The starting design was a 113-residue nanobody set against an SMI1/KNR4 family protein from Bacteroidales.

Target sequence: MEQSIPNLFEIVYSNVGGTKYNVEEQKYMDFIPGFLLIHIDEWISHYRKLAQITNNIYFPILCNYSSDYIAMNGLTGEICEIFHDEESIGVLFKDSNHFFKTLVANYKNNVYFLDDDGYLDYDEDKEYEVASQLNPDVAYWKI

Starting nanobody: DVQLQASGGGSVQAGGSLRLSCVASQNVYKFRRPGWYRQVPGSQRERVALIRRRIITYAGSVEGRFTISRDNAKNSIYLQMNNLKPEDSAVYYCRALYRYYYWGQGTQVTVSS

Co-folded model of the target and the binder:
């Protein structure tokens, strides 16, 4: 039985096609610091790679150039941080709504900012403050 | 263009201590997963210590003896190695991620009995 596309993907890809820029243009490509939005044309390739890395169903959202992902757990809907060289998976957000609200709040509260070289950077302490307030049930942000 | 340079290696007797340093050409705050790895000739490079936001992980063989840290103002990542054992002898590499993983050139640590 075919699974439907999660609502987050419909919202994002209805408005933008994602990013295909090369490495030299990275400062213009980041959706959040260190991660770019996966282009719709490349999505299936990333989906398959992520399935091999995790041996589970994850729907990729963001990636870097080193096979690390921000992705939705296909069974739980949780938004997770997945690194290719770690077996543990970090649950960051309970669902896509919490992910989106936190992302917007990070921009509004200058958790994300441009550094002196024009790259998107972040204030880790502010990130934890904002994320823990908006995601009180997620242990990742309570440390 | 990012460059990492590791230093601080040397020879010590078992039970001794060393502190490795890794200086980045850019602000290490940009990097999400700074870490230290080590390699003996003929083996694969193994992870020794890693910082992932506020989570720090160590290889089981070094936990309790090694401490990773970073100093963003000095663009530096450190590895304090205490109670060194001959098994810790290796070339130690620092690594950092922002868009790509960048590797230092390595610094030799030799621990004699």
């Amino acid at each position: 039985m075919e699974q439907s596309i999660p609502n987050l993907f419909e919202i994002v890809y209805s408005n933008v096609g994602g990013t295909k820029y090369n490495v030299e243009e990275q400062k213009y490509m980041d959706f959040i610091p260190g991660f770019l939005l996966i282009h719709i044309d490349e999505w299936i390739s990333h989906y398959r790679k992520l399935a091999q890395i995790t041996n589970n169903i994850y729907f990729p959202i963001l990636c870097n150039y080193s096979s690390d992902y921000i992705a939705m757990n296909g069974l739980t809907g949780e938004i997770c941080e997945i690194f290719h060289d770690e077996e543990s998976i970090g649950v960051l957000f309970k669902d896509s709504n919490h992910f989106f609200k936190t992302l917007v709040a990070n921009y509004k509260n200058n958790v994300y900012f441009l550094d002196d070289d024009g790259y998107l950077d972040y204030d880790e302490d502010k990130e934890y403050e904002v994320a823990s307030q908006l995601n009180p049930d997620v242990a990742y942000w309570k440390i | 263009d990012v460059q990492l340079q590791a230093s601080g290696g040397g020879s010590v007797q078992a039970g001794g201590s060393l502190r490795l340093s890794c200086v980045a050409s850019q602000n290490v705050y940009k990097f999400r997963r700074p870490g230290w790895y080590r390699q003996v000739p003929g083996s694969q490079r193994e992870r020794v210590a890693l910082i992932r936001r506020r989570i720090i992980t160590y290889a089981g063989s070094v936990e309790g003896r090694f401490t990773i840290s970073r100093d963003n103002a000095k663009n530096s990542i450190y590895l304090q190695m205490n109670n060194l054992k001959p098994e810790d002898s290796a070339v130690y590499y620092c690594r950092a991620l922002y868009r790509y993983y960048y590797w230092g050139q390595g610094t030799q640590v030799t621990v004699s009995s």

Residues are numbered sequentially along each chain, not by an antibody scheme. All structures and outcomes here came from a prediction model, and none was measured at the bench.

The nanobody sat on a largely acidic surface built mostly from loops. In CDR1, R32 hydrogen-bonded to the backbone of target P33, while R33 lay on target F83 and paired with target D85 and E86. The CDR2 arginines R52, R53 and R54 reached a spread of carboxylates, including target E81, E127 and D125. CDR3 lay along the target loop carrying Y65 and S66, with R99 also forming a salt bridge to target D30.

## Variant 1

R33→Q with L97→Y was expected to reduce affinity relative to the starting design, which was kept. Glutamine gave up the charge that had paired with target D85 and E86, and tyrosine added bulk where leucine had only grazed target N64, S66, D68 and F83. The model could not place this variant reliably, and either edit may have been responsible.

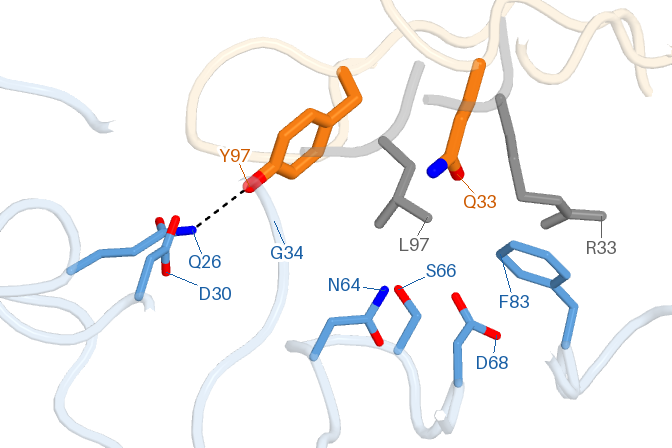
L97→Y and R33→Q near target N64, S66, D68 and F83, with old side chains gray, new ones orange and target residues blue. Only one of the repeated predictions is pictured each time, with dashes for its possible hydrogen bonds; a bond that most other predictions lack is treated as absent in the text.

## Variant 2

With R32→Y and R33→V, the nanobody was more likely to bind, by the model, and became the best design so far. Y32 kept the hydrogen bond to the backbone of target P33 and added packing on target P33, F35 and F83. V33 lost the salt bridges but stayed on F83, which the binder's L97 now packed against too. I would infer that this nonpolar patch preferred hydrophobic cover to charge, though the edits share the credit.

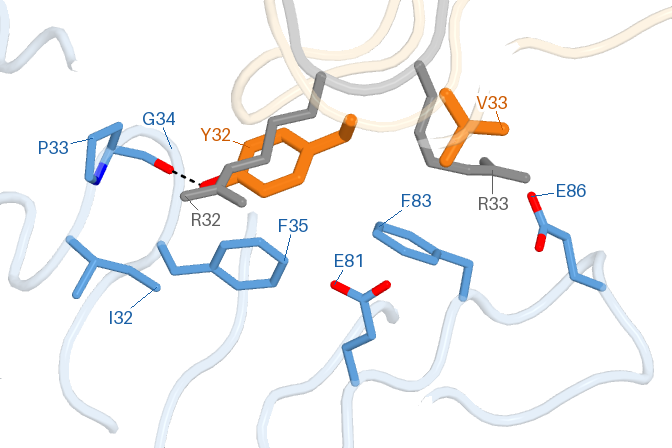
R32→Y and R33→V beside target P33, F35, F83 and E86.

## Variant 3

V33→Y and R52→Y were expected to reduce affinity sharply. R52 had formed salt bridges with target E81 and E86 and hydrogen bonds to target S88, whereas tyrosine only packed on target F83. Y33 shifted from F83 to target F35, and the binder's Y32 lost both that residue and its backbone hydrogen bond. The larger ring may have crowded its neighbor just as CDR2 lost a polar anchor.

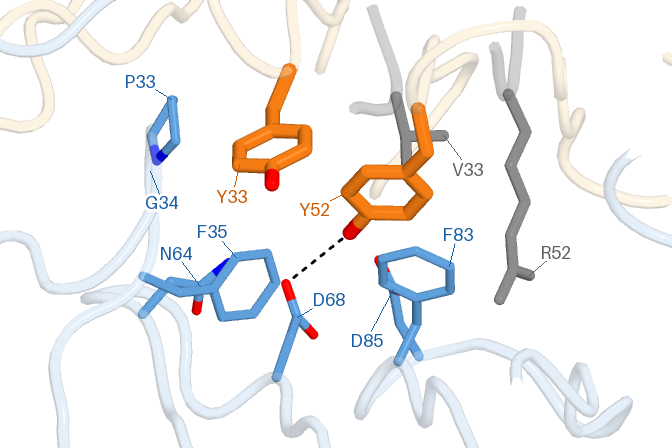
R52→Y and V33→Y with target P33, F35, F83 and D85.

## Variant 4

The model judged V33→L with Y98→L much less likely to bind, and found no dependable pose. Y98 had packed on target P33 and G34 and hydrogen-bonded to target D30 and the backbones of G34 and L120. Leucine has no hydroxyl for such bonds, which makes that edit the likelier culprit beside the conservative change at 33.

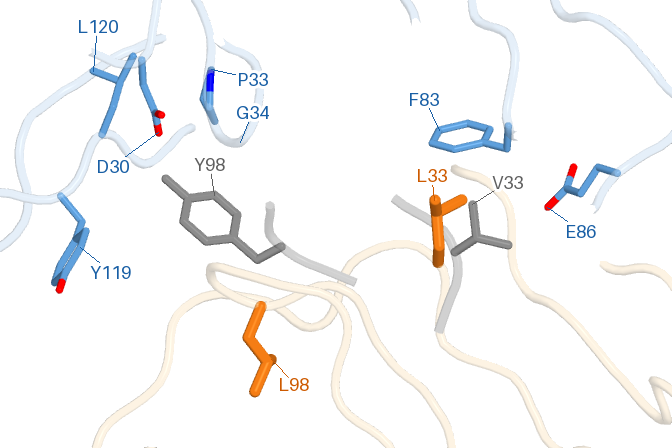
Y98→L and V33→L, laid onto the earlier design's pose, near target D30, G34, F83 and L120.

## Variant 5

A large drop in affinity was predicted for Y32→H with Y100→K. Histidine left the target's P33, F35 and F83 patch to pack on and hydrogen-bond with target Y122. Lysine gave up the packing on target Y65 and merely brushed target S66. Both tyrosines had covered nonpolar surface, which the more polar replacements probably suited less well.

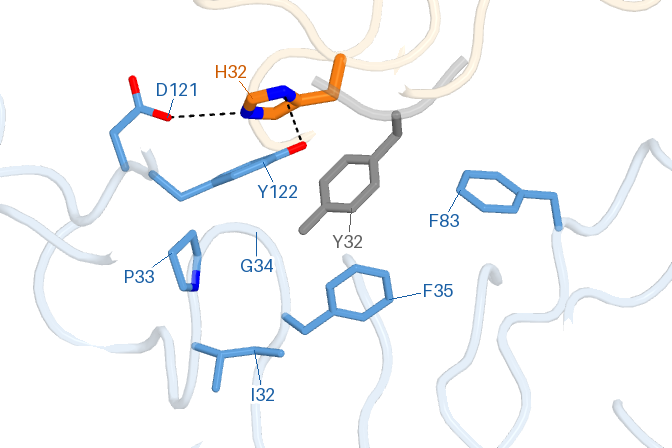
Y32→H among target P33, F35, F83 and Y122.

## Variant 6

F31→L together with L97→H was expected to reduce affinity greatly. F31 had rested on target P33, D121 and Y122, and L97 on target F83. Losing one ring and putting a polar group against a phenylalanine could each have hurt, but with no trustworthy pose I could not say which did.

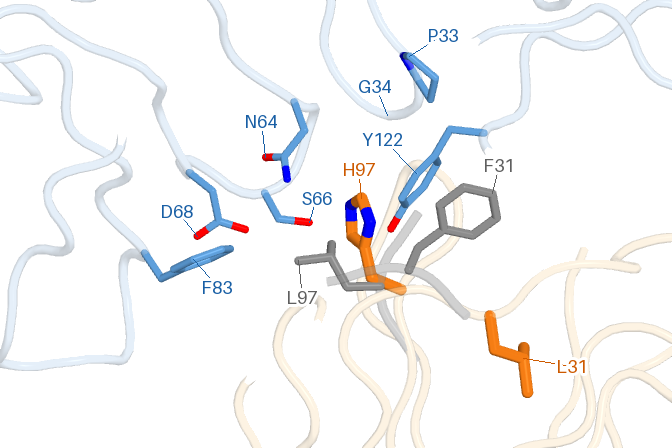
L97→H and F31→L near target P33, F83 and Y122.

## Variant 7

V33→L and R99→Y were expected to enhance affinity, and both were carried forward. L33 packed on target F83 as valine had. Y99 traded the salt bridge with target D30 for a hydrogen bond and kept the main-chain bonds to target Y65 and S66. Its packing spread beyond target G34 and Y65 to D30, F35, L36 and N64, so a ring seemed to fill this recess better than arginine. The gain also showed that L33 could be tolerated, pointing further toward Y98→L in variant 4.

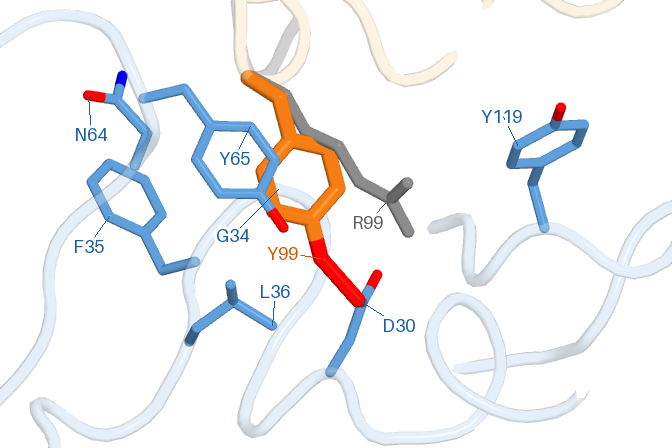
R99→Y among target D30, G34, F35, L36, N64 and Y65.

## Variant 8

By the model, Y32→D with Y101→L was far less likely to bind than the new best design so far. Aspartate replaced the ring on target F35 and F83 and brought negative charge toward an acidic protein. Leucine could not reproduce the hydrogen bond from Y101 to target D68, and might not match its packing on target S66 and H84. No convincing pose emerged to separate these explanations.

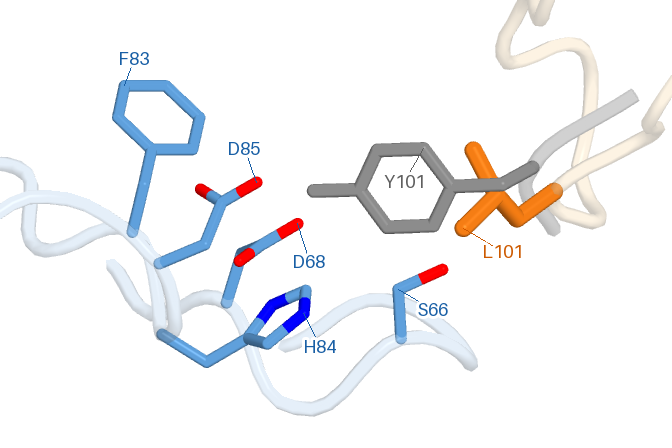
Y101→L beside target S66, D68 and H84.

## Variant 9

Pairing F31→Y with Y99→A was expected to reduce affinity substantially. Y31 actually gained contacts, packing on target Y119, L120 and D121 and hydrogen-bonding to the Y119 backbone. A99, however, touched only target Y21 and Y65, and the main-chain bonds to target Y65 and S66 disappeared. Emptying the recess probably cost more than CDR1 recovered.

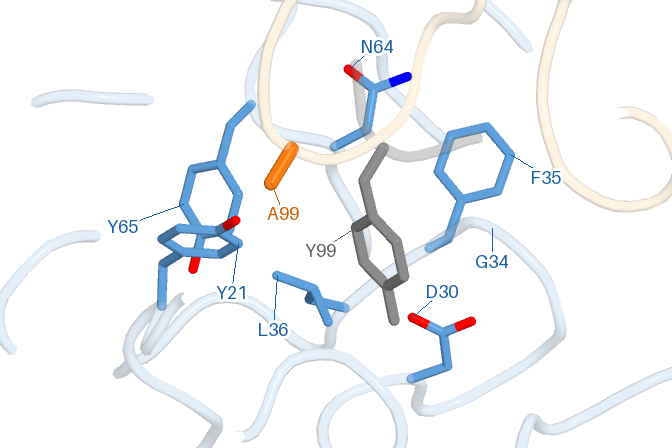
Y99→A with target Y21, D30, F35, L36, N64 and Y65.

## Variant 10

R54→V and R95→K left the nanobody much less likely to bind, by the model, with no settled placement. R54 had paired with target D125, packed on target Y128 and I143, and hydrogen-bonded to the I143 backbone. Valine has neither the reach nor the charge for that. Lysine kept the charge at 95, though perhaps not the geometry of the salt bridge to target D85.

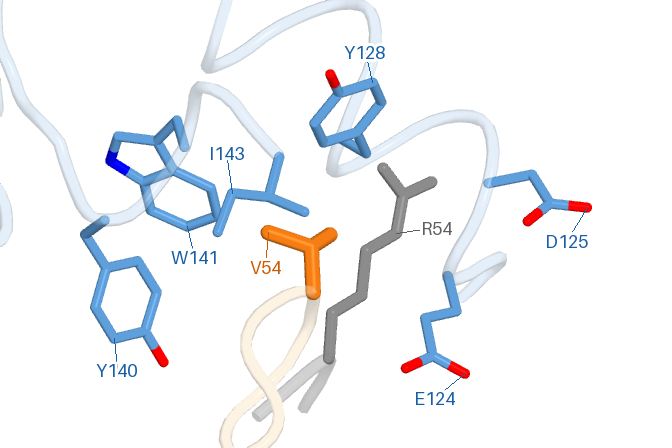
R54→V near target D125, Y128 and I143.

## Variant 11

Affinity was expected to fall steeply with R53→F and Y98→I. Phenylalanine could not retain the salt bridge from R53 to target E127 or its hydrogen bond to target Y140. Isoleucine removed the ring and hydroxyl with which Y98 had engaged target G34 and D30. The pose was too uncertain to show which loss mattered.

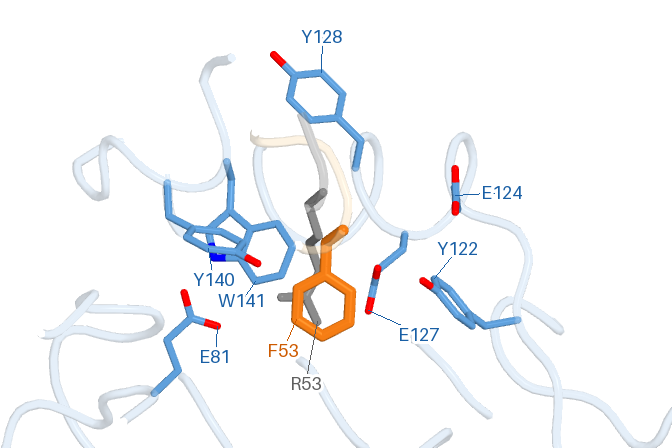
R53→F near target E127, Y128 and Y140.

## Variant 12

Q26→R with R52→T was also expected to reduce affinity heavily. R26 picked up packing on target Y119, where glutamine had scarcely reached the target. T52 made no lasting contact, giving up target E81, F83 and S88, and the neighboring R53 and I55 lost packing on target Y128 and I143. This suggested that R52 helped seat the whole of CDR2.

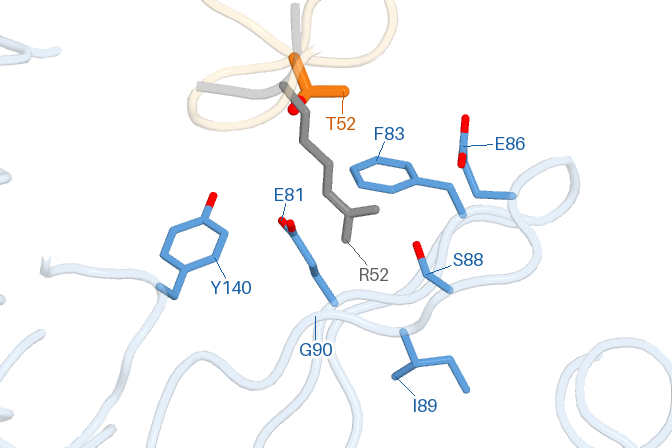
R52→T beside target E81, F83 and S88.

## Variant 13

The combination of R53→N and Y99→F was more likely to bind, by the model, and took over as the best design so far. N53 kept only the packing on target Y140. F99 lost the hydrogen bond to target D30 but preserved the ring's packing and the main-chain bonds. The contacts did not explain the gain, although burying a ring without a hydroxyl may cost less desolvation. Evidently neither the R53 salt bridge nor the Y99 hydroxyl was essential.

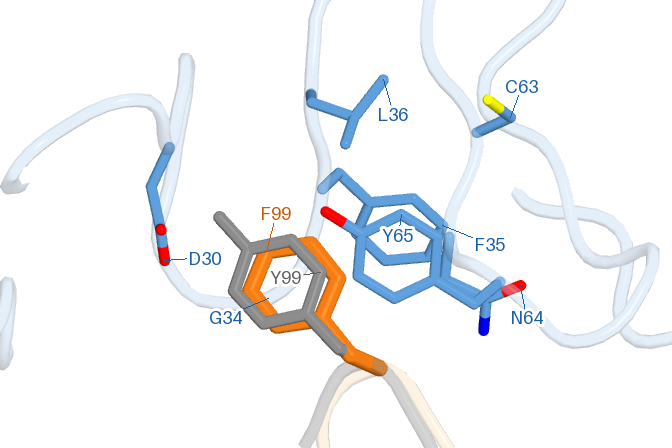
Y99→F among target D30, G34, F35, L36, N64 and Y65.

## Variant 14

For F99→I with Y100→N, the model expected a large reduction in affinity and offered no reliable pose. Branched isoleucine probably fitted the recess by target G34, F35 and L36 poorly compared with a flat ring. Asparagine simultaneously removed the aromatic partner of target Y65 at position 100.

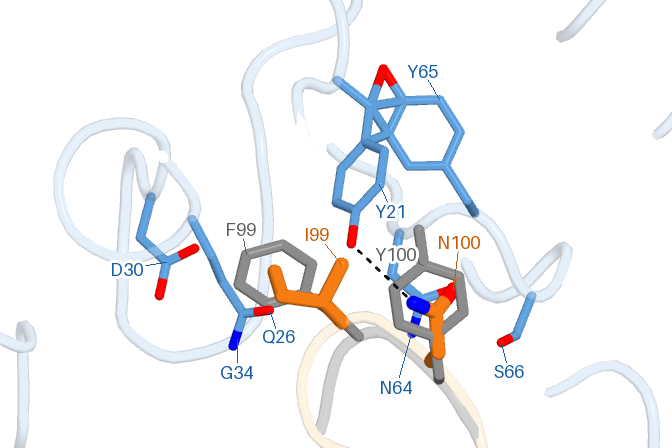
F99→I and Y100→N near target D30, G34, N64, Y65 and S66.

## Variant 15

Y100→W and Y101→E made binding much less likely, by the model. Tryptophan still packed on target Y65, but glutamate lost target D68 and H84 and barely reached target S66. Repulsion from D68 was a plausible cause. The disturbance spread along CDR3, as Y98 lost its hydrogen bond to target D30 and F99 lost packing on target F35 and N64.

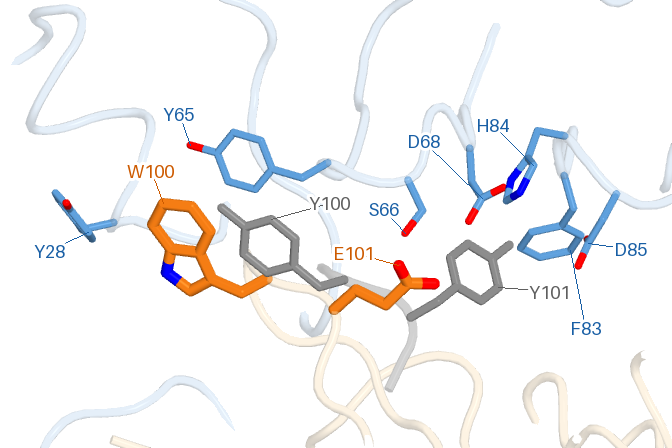
Y101→E and Y100→W with target Y65, S66, D68 and H84.

## Variant 16

Y32→N with R52→V was expected to reduce affinity severely. Asparagine lacked the ring that had covered target F35 and F83, and valine could neither pair with target E81 nor hydrogen-bond to target S88. Both sides of the F83 region were presumably weakened, though the model could not position the variant with confidence.

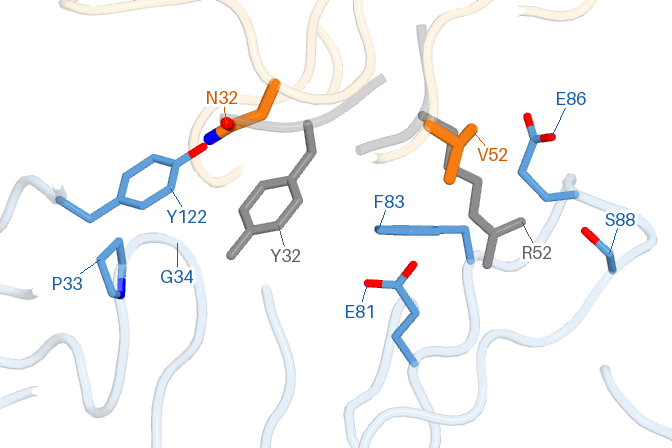
R52→V and Y32→N, laid onto the earlier design's pose, near target P33, E81, F83 and S88.

## Variant 17

A nanobody carrying R52→M and Y98→I was far less likely to bind, by the model, and had no credible pose. Methionine offered a long chain that might lie on target F83, but no guanidinium for target E81 and S88. Isoleucine again removed the hydrogen bond from Y98 to target D30, so either loss could explain the result.

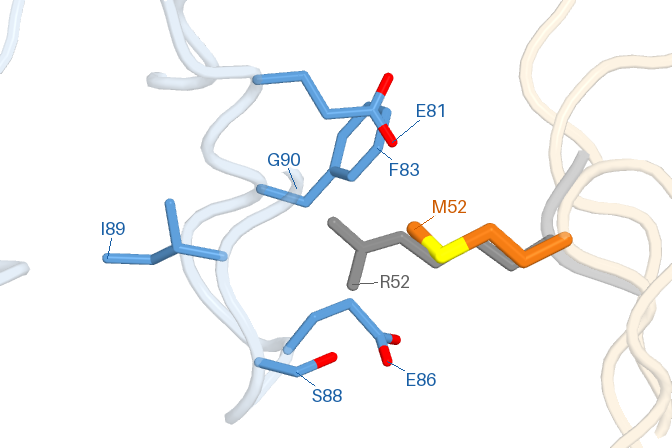
R52→M, laid onto the earlier design's pose, beside target E81, F83 and S88.

## What the target wants

The best design overall was variant 13, which differed from the start by R32→Y, R33→L, R53→N and R99→F. It had a confidently predicted interface and was much more likely to bind than the starting design, by the model.

Final nanobody: DVQLQASGGGSVQAGGSLRLSCVASQNVYKFYLPGWYRQVPGSQRERVALIRNRIITYAGSVEGRFTISRDNAKNSIYLQMNNLKPEDSAVYYCRALYFYYYWGQGTQVTVSS

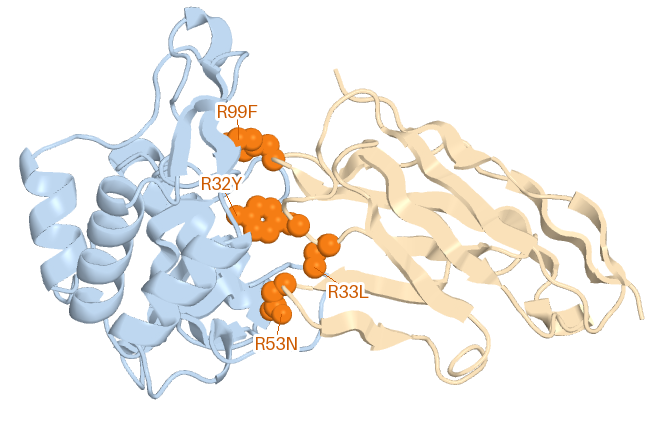
The whole final complex, with the target pale blue, the binder pale orange and side chains that differ from the start shown as orange spheres.

Edits always came in pairs, so each positional preference is an inference. The predictions favored hydrophobic cover over the target's P33, F35 and F83, supplied by tyrosine at binder position 32, valine or leucine at 33, and leucine at 97. They also favored phenylalanine or tyrosine at 99, filling the recess beside target L36 while the main chain bonded to target Y65 and S66. Around these, they supported keeping F31 on target Y122, a ring at 100 on target Y65, and tyrosines at 98 and 101 to hydrogen-bond with target D30 and D68.

Despite the target's acidity, positive charge was favored only selectively. Arginines at 32, 33, 53 and 99 proved replaceable, whereas every variant that altered R52, R54 or R95, the partners of target E81, D125 and D85, did far worse. The predictions argued against removing those arginines, swapping the interface rings for small or aliphatic side chains, or introducing acidic residues at 32 or 101.